# Reading a Binding Site on Profilin-4: A Minibinder Case Study

The target is Profilin-4, a member of the profilin family. The chosen site poses a mixed chemical problem: a strand-rich surface offers greasy side chains to bury, but positively charged residues are set among them and exposed strand backbone needs hydrogen-bonding partners. A binder must supply shape, charge and backbone pairing together. Every structure and outcome described here is a computed view of the interface, and none was measured in a laboratory.

Target sequence: MSHLQNLLLDALLGTKHVDGAAFIKLQERSLCVASPGFSENTGVVVVKTRLYLLVATYTAGMYPSVCVEATEKLGDYLRKKGS

Starting binder sequence: QKKELRKYVDKLLEMFDDNNHFMTVEIDEDDDDTYYIQFDKEGREGSEEELKTIKKFLKIIAKQQ

The target strand from Thr42 to Lys48 crosses the middle of the site. Ile24, Leu31, Leu53 and Val55 form a greasy patch beside target Arg29, and Phe38 stands at another edge. The 65-residue binder met this surface with a first helix, a strand and a second helix. Its strand paired with the target's backbone, while both helices supplied mostly hydrophobic side chains. Each mutant below is compared with the incumbent, the best design up to that point.

## M23E

The edit replaced binder Met23, in the strand, with glutamate. Computed binding was essentially unchanged, and the incumbent stayed. Met23 had rested against target Val46 and shared a backbone hydrogen bond with it. Glu23 only grazed Val46 and Val47, and that bond disappeared, as did the backbone bonds of His21 to Lys48 and Ile27 to Thr42. The contacts alone would suggest a loss, so they do not explain the tie.

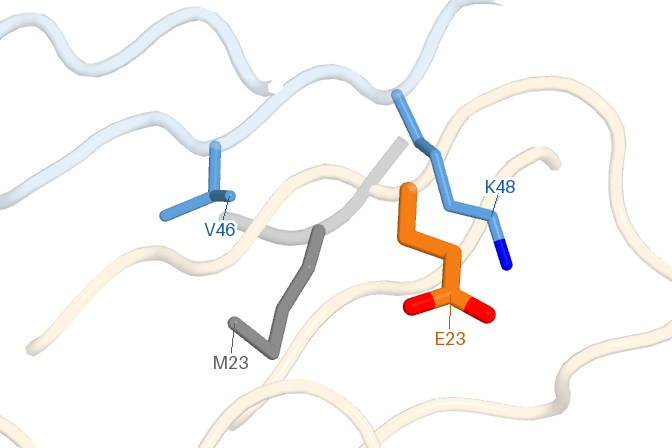
M23E beside target Val46 and Lys48, with the old side chain in gray, the new one in orange and the target's residues in blue. Throughout, dashed lines are the polar contacts of just the one model drawn; the description keeps to bonds found in a majority of the models.

## L5D

This edit put aspartate in place of Leu5 on the binder's first helix. It was expected to reduce affinity, so the incumbent was kept. Leu5 had covered target Ser30 and Leu31; Asp5 made no lasting contact with the target. Binder Ile61 picked up Leu31 and Val55, but Val9 lost Ile24 and Leu58 lost Val44. A likely reason is that a short, charged side chain cannot replace leucine's greasy contact with Leu31.

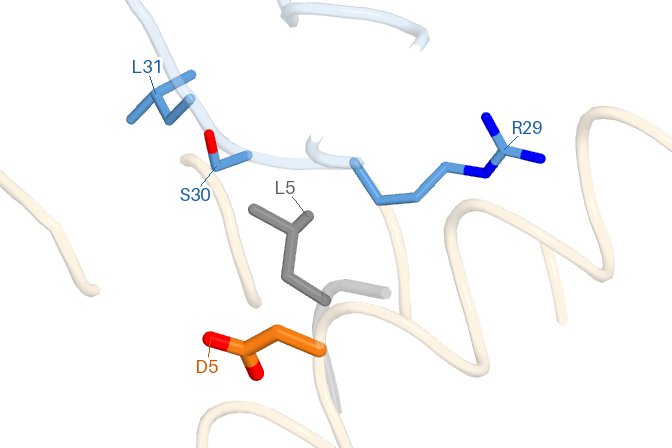
L5D on the first helix, near target Arg29, Ser30 and Leu31.

## F16V + H21I + M23E

Three binder residues changed together: Phe16 and His21, in loops, and Met23, in the strand. Computed binding went down, and the mutant was set aside. Phe16 had lain against target Val46 and Lys48, whereas Val16 held neither. His21 had bonded through its backbone to Lys48 and touched Arg79; Ile21 lost both contacts. Glu23 kept the backbone bond to Val46 but not the side-chain packing. Valine's smaller size may account for the lost contact at position 16, though the edits' separate effects cannot be told apart.

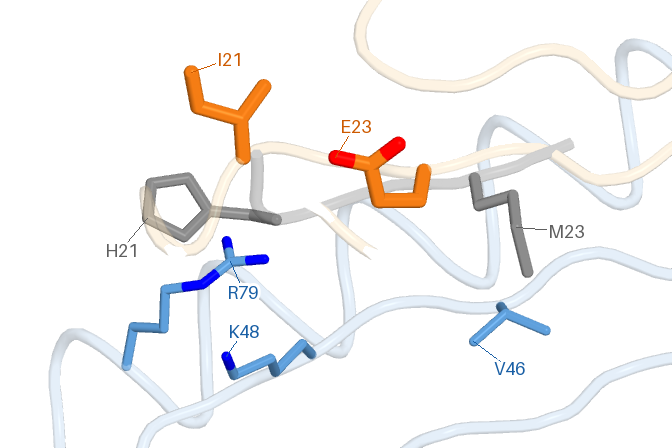
M23E and H21I near target Val46, Lys48 and Arg79.

## I27L + D28F + E29K

These edits altered three neighboring residues in the loop after the binder's strand. The mutant was expected to enhance affinity and became the new incumbent, carrying all three edits forward. Leu27 kept the backbone hydrogen bond to target Thr42, although the side-chain packing seen with Ile27 was no longer steady. Positions 28 and 29 had no lasting target contact before or after. The contacts therefore do not explain the gain, and it belongs to the trio rather than to any one residue.

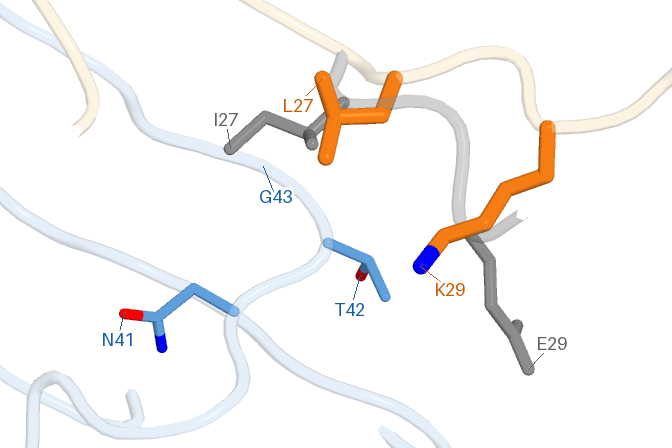
I27L and E29K near target Asn41, Thr42 and Gly43.

## E14D + E26I + I60L

The edits fell on the first helix, the strand and the second helix of the binder. Computed binding went down, leaving the incumbent in place. Neither residue 14 nor residue 60 had a lasting target contact in either version. The visible change was at position 26, where Glu26 had hydrogen-bonded to target Tyr58 and Ile26 merely brushed Tyr58 and Gly43. Isoleucine's side chain cannot form a hydrogen bond, a plausible cost here, but the other two edits were not separated from it.

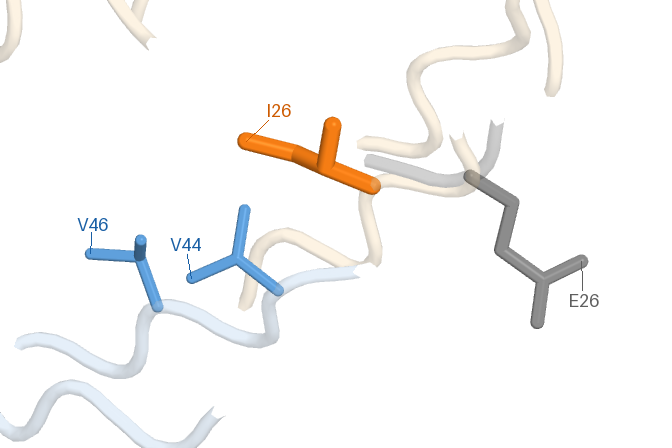
E26I near target Val44 and Val46, with the old binder laid onto the new pose.

## V9E + D10W + E26I

Two adjacent residues on the first helix changed along with Glu26 in the strand. Computed binding went down sharply, and the edits were not retained. In the incumbent, Val9 lay against target Ile24 and Arg29, Asp10 formed a salt bridge with Arg29, and Glu26 hydrogen-bonded to Tyr58. The mutant's placement was too uncertain to read new contacts from it. Losing the negative charge at position 10 may have weakened the match to Arg29, but the combined result cannot show how much that mattered.

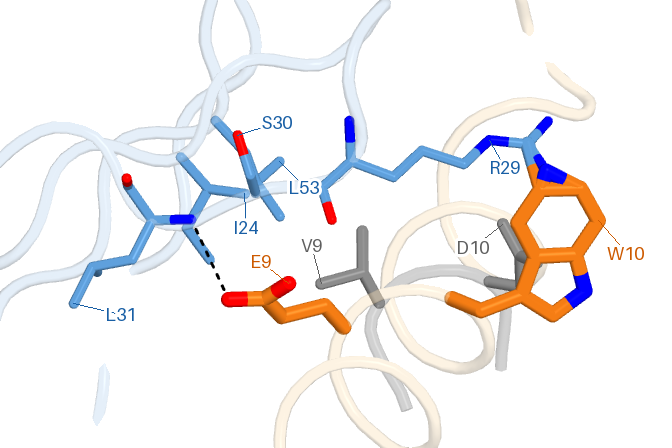
V9E and D10W near target Ile24, Arg29, Ser30, Leu31 and Leu53.

## V9S + L58F + A62V

One edit was on the first helix of the binder and two were on the second. The mutant was expected to reduce affinity greatly, so the incumbent remained. Ser9 kept Arg29 but lost Ile24. Phe58 retained Leu58's contacts with target Phe38, Val44 and Thr57 and added Val55, while Val62 settled more firmly against Phe38. Elsewhere, binder Val25 lost Val44. Serine is smaller and more polar than valine, which may explain the lost Ile24 contact, but the contacts as a whole do not account for so large a fall.

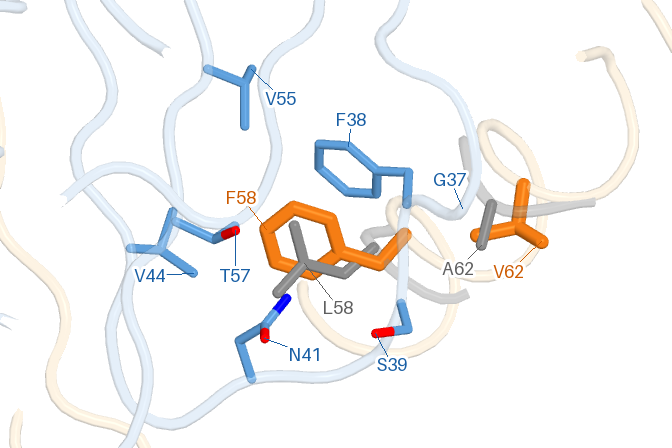
L58F and A62V near target Gly37, Phe38, Ser39, Asn41, Val44, Val55 and Thr57.

## L12M + L13F + E26D

Two neighboring leucines on the first helix were replaced, and Glu26 was shortened to aspartate. Computed binding went down, and none of the edits was carried forward. Leu12's contact with target Val46 thinned to a graze with Met12. Phe13 kept Leu26 but exchanged Leu53 for Lys48. Asp26 preserved the hydrogen bond to Tyr58, so losing that bond cannot be the reason. Phenylalanine's different shape may have suited the Leu53 side less well, though the three edits remain entangled.

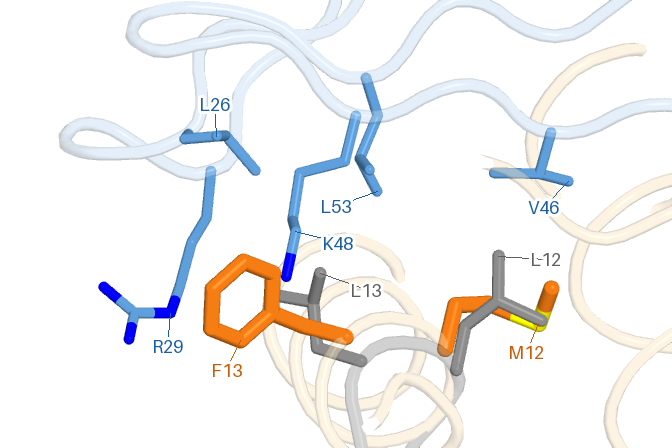
L13F and L12M near target Leu26, Arg29, Val46, Lys48 and Leu53.

## L5D, in the Updated Incumbent

The same Leu5 edit was now made in the binder carrying Leu27, Phe28 and Lys29. It was again expected to reduce affinity, and the incumbent kept leucine. As before, contact with target Ser30 and Leu31 vanished. Binder Phe16 gained Leu53 and Ile61 gained Ile24 and Val55, but Val9 lost Ile24, Val25 lost Val44 and Leu58 lost Thr57. The repeated result supports the inference that this spot suits a greasy side chain better than a charged one.

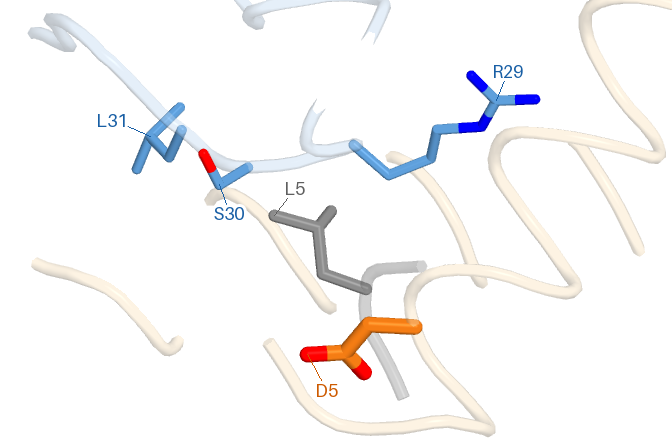
L5D in the updated binder, near target Arg29, Ser30 and Leu31.

## E26I

Here the strand's Glu26 was replaced by isoleucine with no accompanying edit. Computed binding went down, and glutamate was retained. The hydrogen bond to target Tyr58 gave way to glancing contact with Tyr58 and Val44, while binder Phe16 gained Leu53. This mutant isolates the edit: isoleucine at position 26 was enough to lower the prediction. A greasy side chain probably makes a poorer neighbor for Tyr58's polar hydroxyl group.

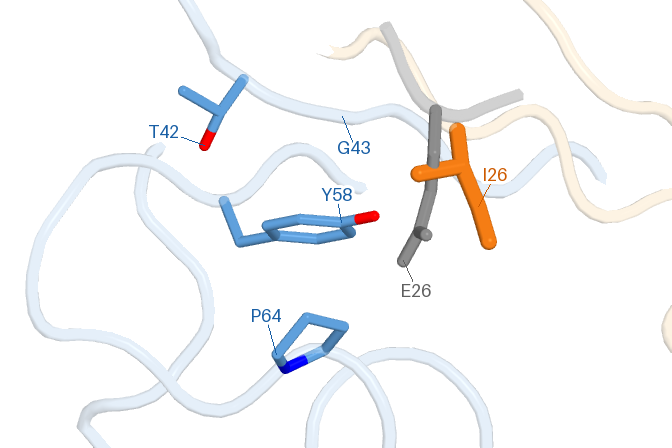
E26I near target Thr42, Gly43, Tyr58 and Pro64.

## F22L + E26R + I54Q

Two strand residues and one on the second helix of the binder changed together. The predicted loss of affinity was large, and the incumbent stood. Phe22 had covered target Val47 and Glu72; Leu22 held no lasting contact. Arg26 gave up the Tyr58 hydrogen bond and lay against Val45 and Val68, while Gln54 strengthened a slight contact with Val44. Leucine lacks phenylalanine's broad aromatic ring, a possible reason for the loss at position 22, but the fall belongs to the whole set.

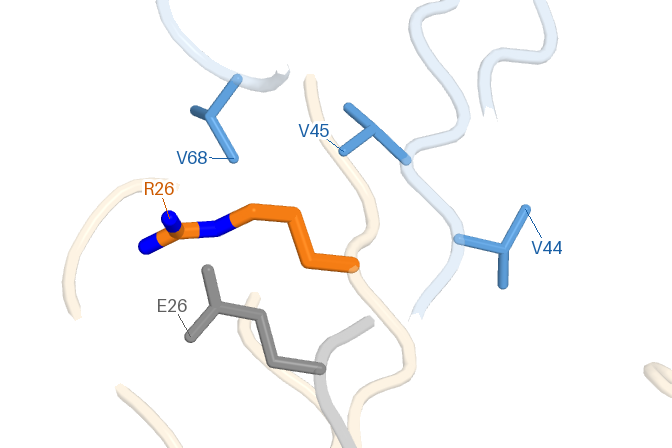
E26R near target Val44, Val45 and Val68, with the old binder laid onto the new pose.

## M23E, in the Updated Incumbent

The Met23 edit was now made in the binder carrying the three loop edits. This time computed binding went down, and methionine stayed. Glu23 formed a salt bridge with target Arg79 and a backbone bond to Lys48, replacing Met23's packing and backbone bond at Val46. The neighbors shifted too: Val25 gained a backbone bond to Val46, His21 lost its bond to Lys48, and Phe22 lost Val47 and Glu72, which Thr24 took up. The new charge pair probably did not repay the greasy contact and strand arrangement it replaced.

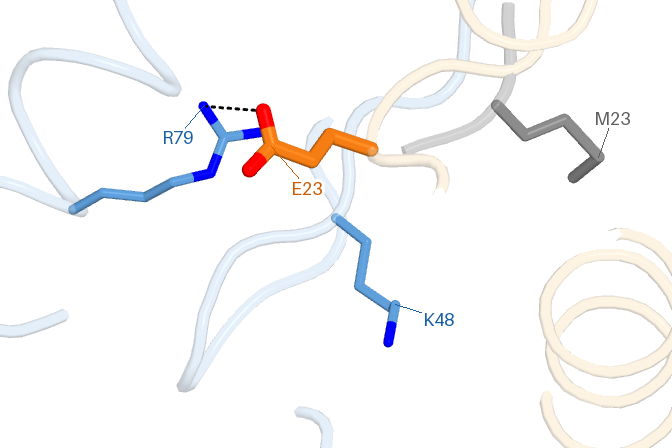
M23E in the updated binder, near target Lys48 and Arg79, with the old binder laid onto the new pose.

## D10G + F22V + E26Q

One first-helix residue and two strand residues were exchanged. Computed binding held level, so the incumbent was not replaced. Gly10 lost Asp10's salt bridge with target Arg29 and only skimmed that residue. Val22 kept Phe22's contacts with Val47 and Glu72. Gln26 lost the hydrogen bond to Tyr58 but still brushed it, along with Thr42 and Gly43. Binder Phe16 gained Leu53 as Leu58 lost Val44. Gains and losses may have offset one another, so the tie does not prove each edit harmless.

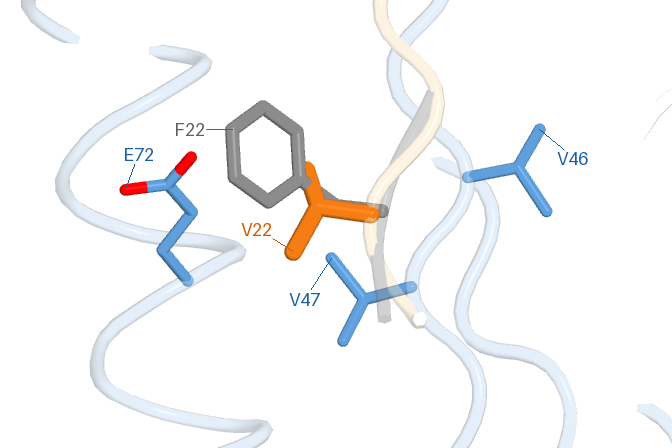
F22V near target Val46, Val47 and Glu72.

## F16I + V25L + L58A

These edits changed a loop residue, a strand residue and a second-helix residue of the binder. Computed binding went down sharply, and the incumbent was left intact. Ile16 touched target Val46 and Lys48 only lightly. Leu25 moved its backbone bond from Val44 to Val46 and lost its packing on Val44. Ala58 barely reached Phe38 and Asn41, where Leu58 had covered Phe38, Val44 and Thr57. Alanine's small size plausibly explains that last loss, although the overall drop cannot be assigned to it alone.

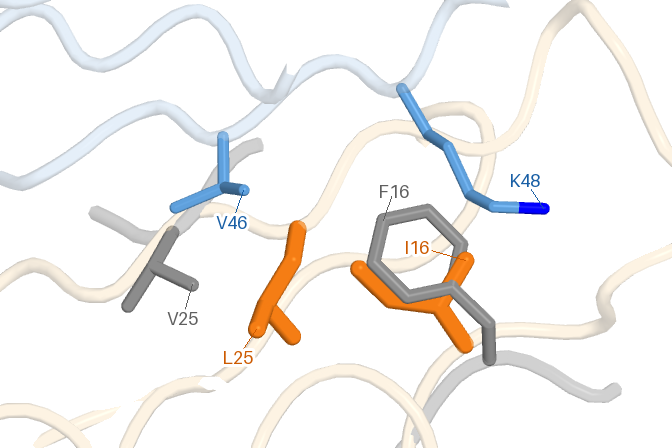
V25L and F16I near target Val46 and Lys48, with the old binder laid onto the new pose.

## T24K

The edit replaced the strand's Thr24 with lysine. Computed binding went up, and Lys24 joined the loop edits in a new incumbent. Thr24 had made only slight contact with target Val44, Val45, Tyr58 and Val68, whereas Lys24 settled against Val68. Neighboring Phe22 gained Val45 and Val68 while losing Val47. Lysine's long carbon chain likely offered Val68 more greasy surface than threonine could.

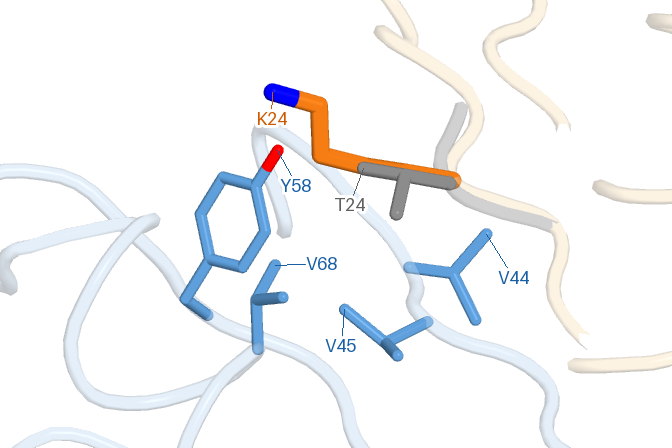
T24K near target Val44, Val45, Tyr58 and Val68.

## R6D

This edit reversed the charge at position 6 on the binder's first helix. It was expected to reduce affinity, and arginine was retained. Asp6 still lay against target Arg29 and added a salt bridge to it, yet neighboring Leu5 lost Leu31. Since Asp10 already paired with Arg29, a second acid may have added little, leaving the lost greasy contact uncompensated.

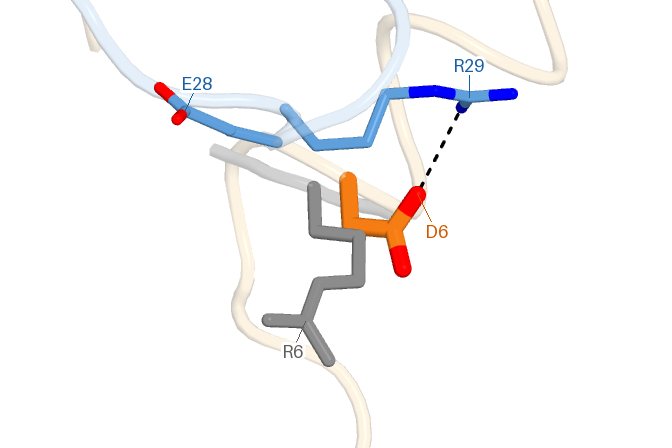
R6D near target Glu28 and Arg29.

## L13M + D17F + L58P

The edits touched the first helix, the loop beyond it and the second helix of the binder. Computed binding went down sharply, and the incumbent was unchanged. Leu13 had covered target Leu26, Arg29 and Leu53, Asp17 had skimmed Lys48, and Leu58 had reached Phe38, Val44 and Thr57. No replacement contacts could be read reliably from the mutant's uncertain placement. Proline commonly disrupts helices, making L58P a plausible contributor, but the result does not isolate it.

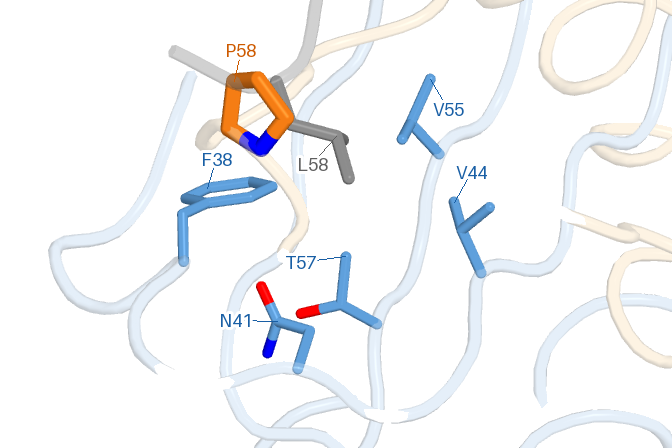
L58P near target Phe38, Asn41, Val44, Val55 and Thr57, with the variant laid onto the earlier design's pose.

## The Final Binder

The best design overall was the T24K mutant, which also carried I27L, D28F and E29K. Its computed binding was far stronger than the starting binder's. In its final model, Leu27 lay against target Asn41, Thr42 and Gly43, and Phe28 touched Thr42.

Final binder sequence: QKKELRKYVDKLLEMFDDNNHFMKVELFKDDDDTYYIQFDKEGREGSEEELKTIKKFLKIIAKQQ

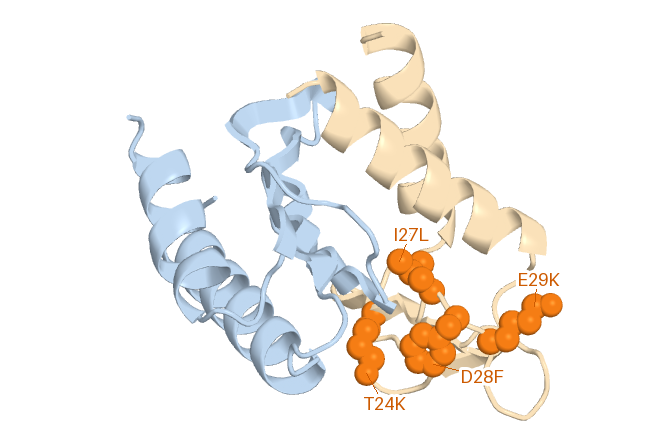
The whole final complex, with the target in pale blue, the binder in pale orange and the side chains that differ from the start shown as orange spheres.

## What This Target Wants from a Binder

The predictions favor greasy side chains on the first helix. Leu5 has the clearest support, since aspartate there lowered computed binding in two backgrounds. Val9 and Leu13 also face the greasy patch around Arg29, but their replacements were tested only in company. Charge needs care: Asp10 pairs with Arg29, yet a combination lacking that salt bridge held level, and an added acid at position 6 did not help.

Along the strand, backbone pairing with Val44 and Val46 accompanies side-chain packing. Met23 is favored over glutamate in the improved binder, though the two tied in the original. Position 24 favors lysine, whose long chain can cover Val68. Position 26 favors glutamate over isoleucine; glutamine remains possible, having appeared in a mutant that tied. Phe22 suits its site, but valine cannot be ruled out.

On the second helix, Leu58 spans Phe38, Val44 and Thr57. Phenylalanine, alanine and proline there all appeared in mutants with large predicted losses, always with other edits, so keeping leucine is the cautious choice. Phe57 and Ile61 add greasy contacts that were never tested by replacement. Phe16 likewise looks worth keeping, since valine and isoleucine appeared only in weaker combinations.

For the loop, the predictions favor Leu27, Phe28 and Lys29 as a set. Above all, they advise against trading buried greasy contact for a new charge pair, or judging a design by one attractive contact while its neighbors shift.